The target is UMP kinase from the Microgenomates group.

Target sequence: MSKTMAERVDRAMLKLTGELFGEKDKNISFERYDFVARQILQIVDVTNIQMAIVVGGGNIFRGRQAATYVDHTEADAMGMLATVMNGIGLREALDRNGTPDTRLMTAFDVHDFAEPFIRPKARHHLDEHRLVIIAGGLGRPNFSTDSAVAQYAD

Starting minibinder sequence: MSVEYLKPPGVEVEKDGKRMVIAQYTRKFFDTEEEAEAYMKENGILPLSLLEAFLLHVKEANEILAKEEQ

Folding the sequences together gives this model.
Amino acid sequence: MSKTMAERVDRAMLKLTGELFGEKDKNISFERYDFVARQILQIVDVTNIQMAIVVGGGNIFRGRQAATYVDHTEADAMGMLATVMNGIGLREALDRNGTPDTRLMTAFDVHDFAEPFIRPKARHHLDEHRLVIIAGGLGRPNFSTDSAVAQYAD
Amino acid sequence: MSVEYLKPPGVEVEKDGKRMVIAQYTRKFFDTEEEAEAYMKENGILPLSLLEAFLLHVKEANEILAKEEQ
Repeated sequence: MSKTMAERVDRAMLKLTGELFGEKDKNISFERYDFVARQILQIVDVTNIQMAIVVGGGNIFRGRQAATYVDHTEADAMGMLATVMNGIGLREALDRNGTPDTRLMTAFDVHDFAEPFIRPKARHHLDEHRLVIIAGGLGRPNFSTDSAVAQYAD
Repeated sequence: MSVEYLKPPGVEVEKDGKRMVIAQYTRKFFDTEEEAEAYMKENGILPLSLLEAFLLHVKEANEILAKEEQ
């Protein structure tokens, strides 16, 4: 019989801030995408947890630094696109590291590069033990309708 | 110099009854090693790998869920 560390936990939602994918003086580091991808795969291998991954974009674009140049709606759009860029980078790294079945889902229509984020569809992917990367939002997506436990803030 | 860490966990129950750990993995840059060490001390950050930190979060989630069953 196998034992799992995850015993009562079926799934995880892991928010990755954009700073994970760059360096102090480099906006995008492909080596960092690979490093993070391998860490994720190690977690899945050890725990067998179904994993959704939410990616940030702060290594590429930060709205606060654009506040005097771009109105808030346009800054938000730039931020959303930055998250999609990191979503693509991480998906490619996961593919390179042996998981070509990873799904990139987006909160807005980027149909040439990703499928739209739809909660039941994302849950179906997770049930099939596919990794799901969620991008294009300004926060974490809500899978839960039960208030039994606390949520964390960004 | 950078510090990578998981923020405190949450646990949610989804519509299909699945139990989900919610965590955020964060990285911050500092100019000096001293600033990074001070940040870790002030915020109670342990120098754990992502895997080690995640397993601790799962352990906490299991404990919370076990108490709710009783």

Nothing here was tested at the bench: all structures and all effects on binding are computed predictions.

The first design made the replacement F54N in the binder's second helix and was predicted to destabilize the complex severely. The phenylalanine had rested against A12, I43, I49 and M51 of the target, whereas the asparagine reached only I43. A small polar amide probably could not cover this hydrophobic patch. The binder also moved, losing the hydrogen bonds from its N62 to the target backbone and the salt bridge from its E69 to target R8.

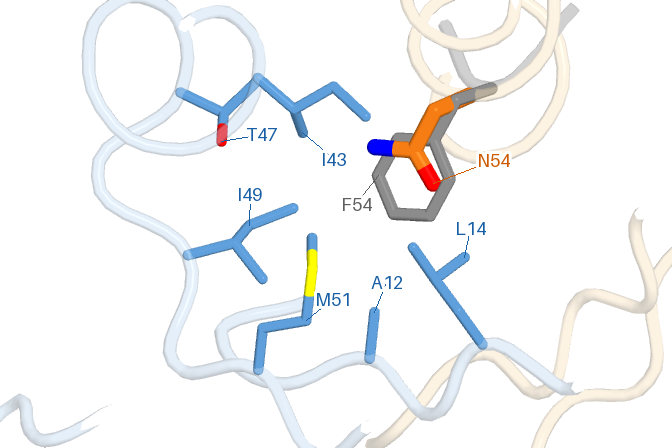
F54N beside target A12, L14, I43, T47, I49 and M51, with the old side chain gray, the new one orange and target residues blue. The close-ups each come from a single predicted structure, whose polar contacts are dashed; some don't hold up in repeat predictions, and the text doesn't count them.

K15E, in the binder loop between the first two strands, left predicted stability about the same. The lysine had no lasting partner, while the glutamate formed salt bridges with target R119 and R123 and touched target T145. Although the charges matched, the new contacts brought no clear benefit, and the starting sequence remained the best design so far.

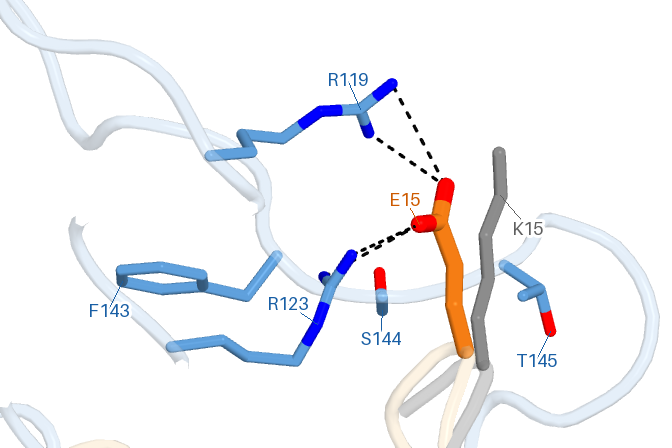
K15E with target R119, R123, F143, S144 and T145.

Together, V13P, F54R and L65I were predicted to destabilize the complex greatly. Binder position 13, in the first strand, made no regular contact as either residue. R54 kept target A12 and I43 but lost I49 and M51, and I65 only grazed target V9 where the leucine had leaned on target R8. A charge in the hydrophobic patch is a plausible cause, though a proline in a strand could also have contributed.

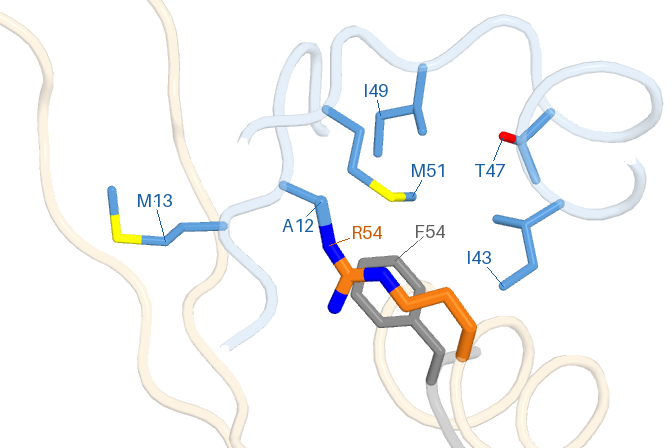
F54R with target A12, M13, I43, T47, I49 and M51.

With R19N, in the binder's second strand, the prediction hardly changed. The arginine had lain against target R8, and the asparagine instead hydrogen-bonded to that residue's backbone. Both kept the main-chain hydrogen bonds to target D10 and R11, which suggests that strand pairing mattered more here than the side chain. The replacement was not kept.

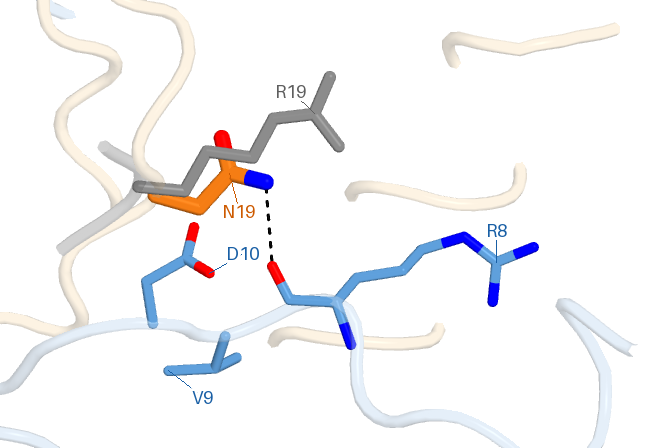
R19N with target R8, V9 and D10.

The next design, K15G, was predicted neither to stabilize nor to destabilize the complex and was set aside. Where the binder's lysine had found no partner, the glycine made a hydrogen bond through its backbone to target S144. Removing a side chain that did little apparently cost little.

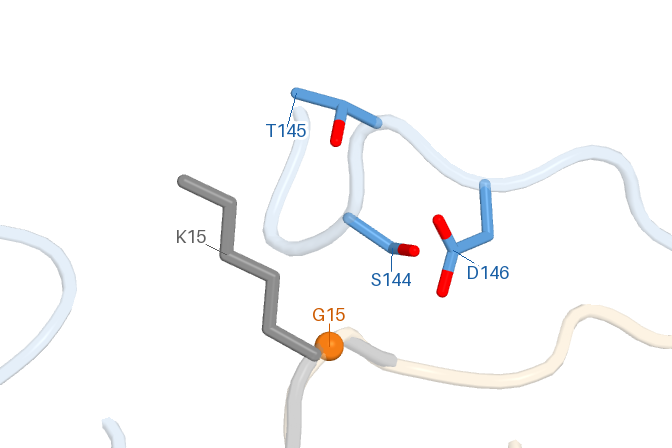
K15G with target S144, T145 and D146.

A design combining K7N, M20V and Q24P was predicted to be far less stable in complex. Binder position 7 stayed clear of the target, but the other two lay in the second strand. M20 had contacted target R11, A12 and M13, while the valine merely brushed target A150. Q24 had touched target K15 and T17, and the proline held neither. The binder settled differently, perhaps because a shorter side chain and a residue lacking a backbone NH disturbed the strand together.

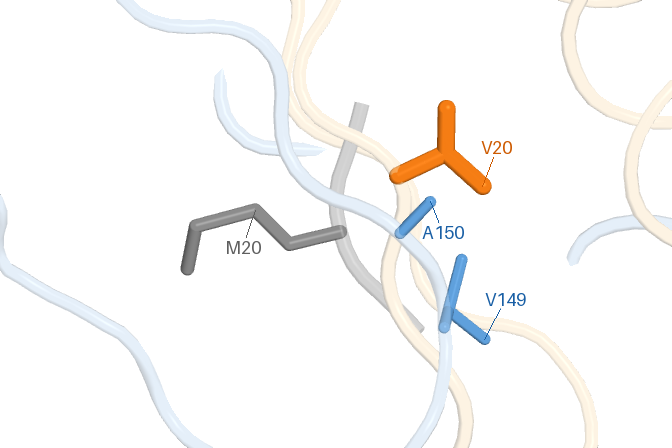
M20V with target V149 and A150, the old binder laid onto the new pose.

On its own, Y25Q was predicted to destabilize the complex strongly. The tyrosine, in the binder's second strand, had lain against target L16 and L20 and made main-chain hydrogen bonds with target K15 and T17. Glutamine still reached both leucines, but the bond to T17 disappeared, the binder shifted, and its R27 lost a salt bridge to target E23. The broad aromatic ring probably helped to seat this end of the strand.

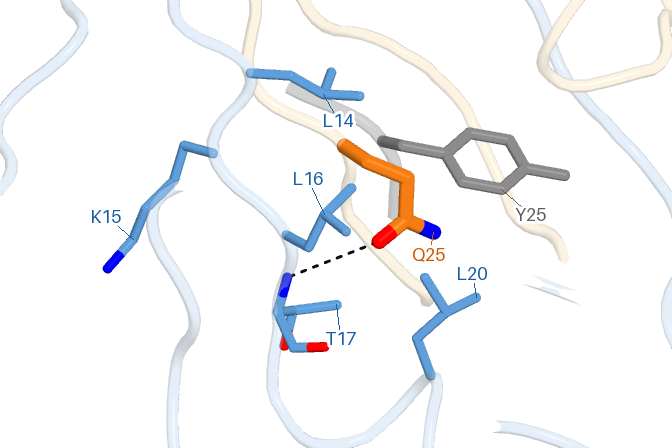
Y25Q with target L14, K15, L16, T17 and L20.

For A23W, L50N and L65H together, the prediction was a large destabilization, with no reliable placement of the binder. Binder A23 had paired with the backbone of target M13 and K15, L50 had touched target Q39 and I43, and L65 had touched target R8. Tryptophan may have crowded the paired strands, or the polar residues may have weakened the helix's contacts, but the uncertain structure could not distinguish these explanations.

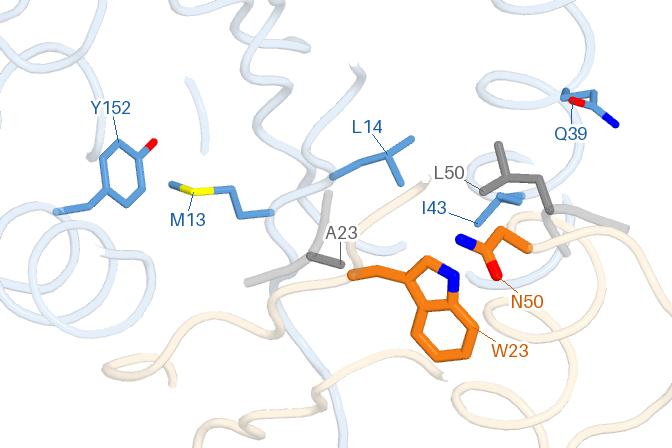
A23W and L50N with target M13, L14, Q39, I43 and Y152.

E68L, near the end of the binder's second helix, had no appreciable effect on predicted stability. Neither residue made a persistent contact with the target, so the added hydrophobic surface seemed to have nothing to cover. The starting sequence stayed in place.

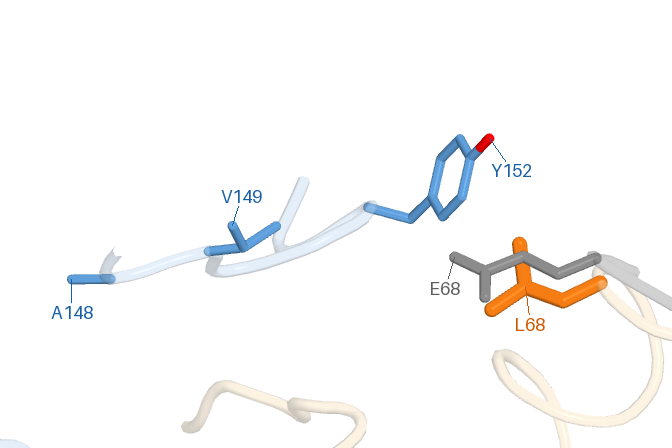
E68L with target A148, V149 and Y152.

The combination of E14F, K15R and E68V also left predicted stability essentially unchanged and was not retained. At the end of the binder's first strand, F14 gave up the glutamate's salt bridge with target R11 for contacts with target F143 and S144. Binder R15 hydrogen-bonded to the backbone of target T145 and touched target D146, while V68 just reached target Y152. Gains and losses may have offset each other.

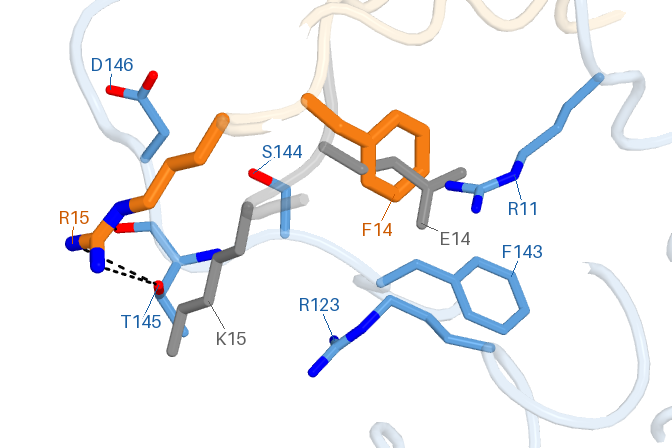
E14F and K15R with target R11, R123, F143, S144, T145 and D146.

After N62L, in the binder's second helix, the complex was predicted to be about as stable as before. The asparagine had hydrogen-bonded to the backbone of target M5 and R8, whereas leucine nestled against target E7, R8 and V9. That contact may have made up for the missing hydrogen bonds and for the lost grip of binder L65 and E69 on target R8. N62 was retained.

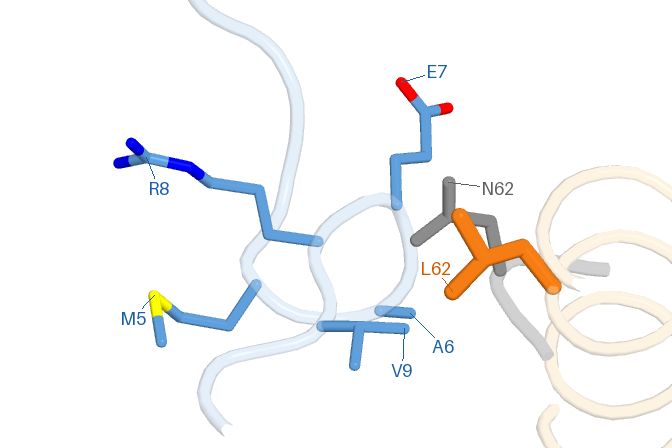
N62L with target M5, A6, E7, R8 and V9.

Applied together, E14D, K15E and R19N were predicted to stabilize the complex, and this became the best design so far. Binder D14 kept the salt bridge to target R11 and added contact with target F143. Binder E15 formed salt bridges with target R119 and R123 and a main-chain hydrogen bond with F143, while N19 again bonded to the backbone of target R8. The shorter aspartate may have helped the acidic loop settle against the arginines. However, K15E and R19N had each been neutral alone and E14D was never tried alone, so the credit belonged to the combination. All three were carried forward.

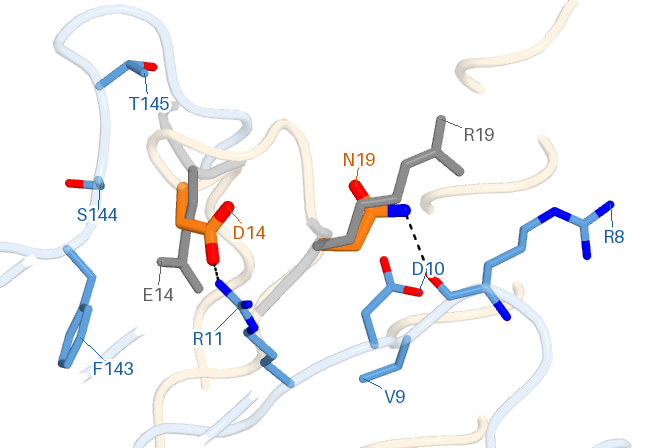
R19N and E14D with target R8, V9, D10, R11, F143, S144 and T145.

Against this new background, E4D, Y25T and R27L were predicted to destabilize the complex sharply. The shorter binder D4 lost the salt bridge to target R32. Binder T25 still touched target L16 and L20, but bonded to the backbone of target T17 through its side chain instead of its main chain. Binder L27 kept only a contact with target E19, losing the arginine's salt bridge to target E23 and its hydrogen bonds to the backbone of E19 and G22. The binder changed position, and any of these losses could have contributed.

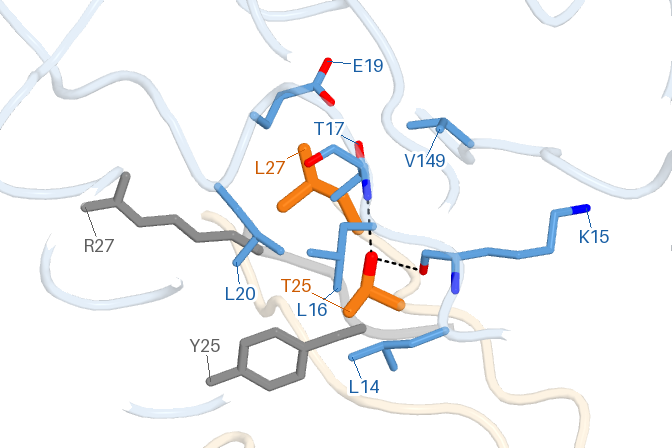
Y25T and R27L with target L14, K15, L16, T17, E19, L20 and V149.

N62H was predicted to destabilize the complex relative to the best design so far. The histidine kept a hydrogen bond to the backbone of target M5, exchanged the one to R8 for one to V9, and touched all three. Farther along the helix, binder L65, A66 and E69 lost contact with target R8. The ring may have fitted awkwardly, although N62L had lost some of the same contacts without a penalty.

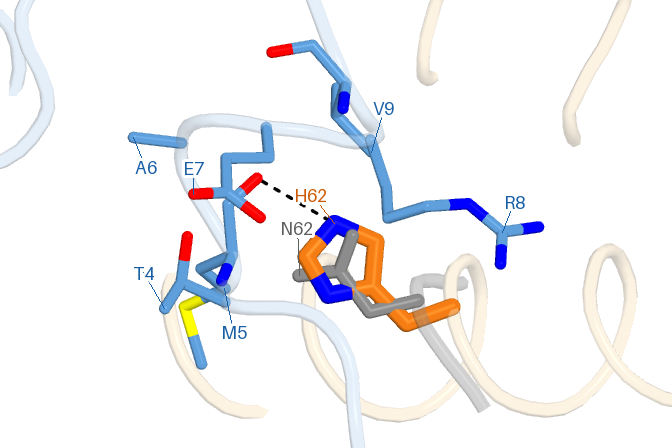
N62H with target T4, M5, A6, E7, R8 and V9.

A large predicted destabilization followed K18E, at the start of the binder's second strand. The lysine had lain against target D10 and R11, and the glutamate put a negative charge beside D10. Neighboring binder N19 lost its main-chain hydrogen bonds to both residues, suggesting that repulsion had peeled this end of the strand away.

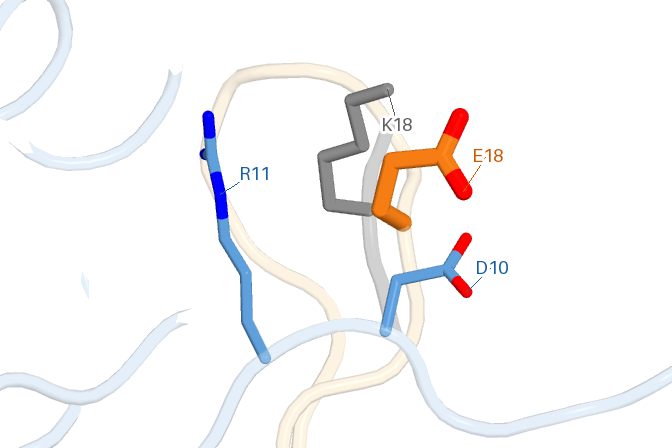
K18E with target D10 and R11.

The design carrying E15R, F29R and L50Y was predicted to destabilize the complex. Binder R15 lost the glutamate's two salt bridges and its bond to target F143, and placed a positive charge near target R123. Binder R29 gained a hydrogen bond to the backbone of target G22 but lost the phenylalanine's contacts with target E19 and K24. Binder Y50 touched target F35 in place of I43. Repulsion may have played a part, but an earlier design containing R15 had been neutral, and none of these replacements was isolated.

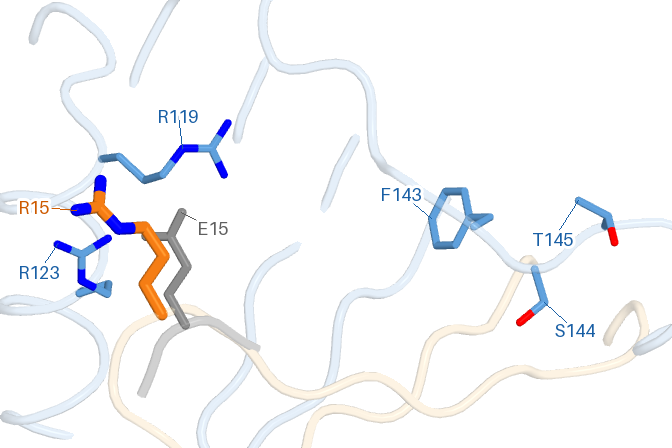
E15R with target R119, R123, F143, S144 and T145.

With N62Q, too, the complex was predicted to be destabilized. The longer amide lost the asparagine's hydrogen bonds and only skimmed target M1, A6, E7 and V9, while binder A66 lost contact with target R8. Unlike leucine, glutamine seemed to offer little close contact in exchange, and N62 stayed.

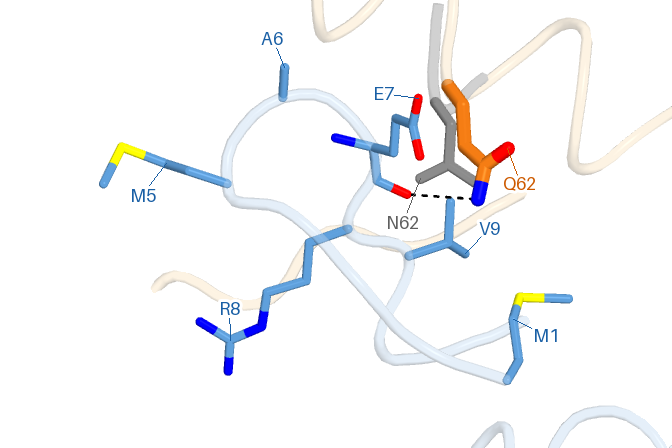
N62Q with target M1, M5, A6, E7, R8 and V9.

P9E, in the binder's first strand, was predicted to stabilize the complex and was kept. The proline had made only glancing contact with target Q151 and Y152. Glutamate formed a salt bridge with target K15 and a main-chain hydrogen bond with Y152, and nearby binder V11 gained one with target V149. The replacement probably helped in two ways, supplying a complementary charge and freeing a backbone NH for strand pairing.

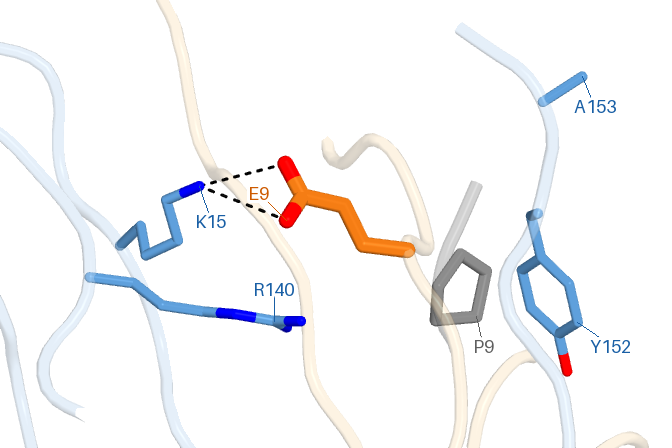
P9E with target K15, R140, Y152 and A153.

The best design overall carried P9E, E14D, K15E and R19N. Its modelled interface was confident, and it was predicted to form a far more stable complex than the starting binder.

Final sequence: MSVEYLKPEGVEVDEDGKNMVIAQYTRKFFDTEEEAEAYMKENGILPLSLLEAFLLHVKEANEILAKEEQ

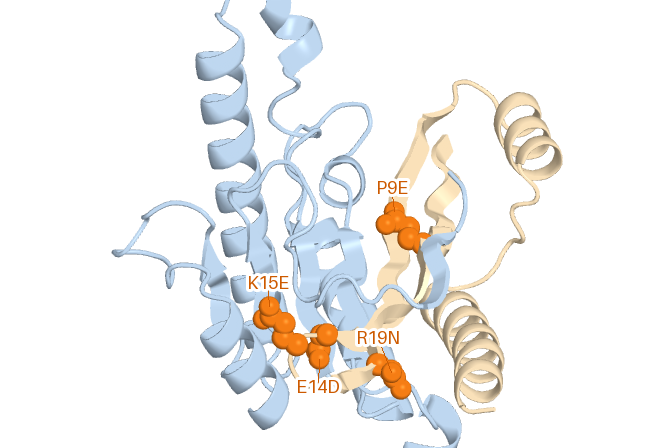
The whole final complex, with the target pale blue, the binder pale orange and the side chains that differ from the start as orange spheres.

For this target, the predictions favored a binder that paired its second strand with target D10 through T17 and its first strand with target V149 through Y152, without prolines interrupting the pairing. They favored a large hydrophobic residue, F54, on the patch formed by target A12, I43, I49 and M51, and an aromatic one, Y25, against target L16 and L20. Binder M20, A23, Q24, R27 and L50 also lay in the interface, though they were changed only in combinations.

Around this core, the predictions favored well-placed charges: glutamate at binder position 9 facing target K15, lysine at 18 beside target D10, and D14 and E15, introduced together with N19, facing target R11, R119 and R123. Binder position 62 accepted asparagine or leucine, and 68 tolerated the hydrophobic residues tried. The changes to avoid were polar or charged residues at 54, smaller polar residues at 25, an acid at 18, and histidine or glutamine at 62.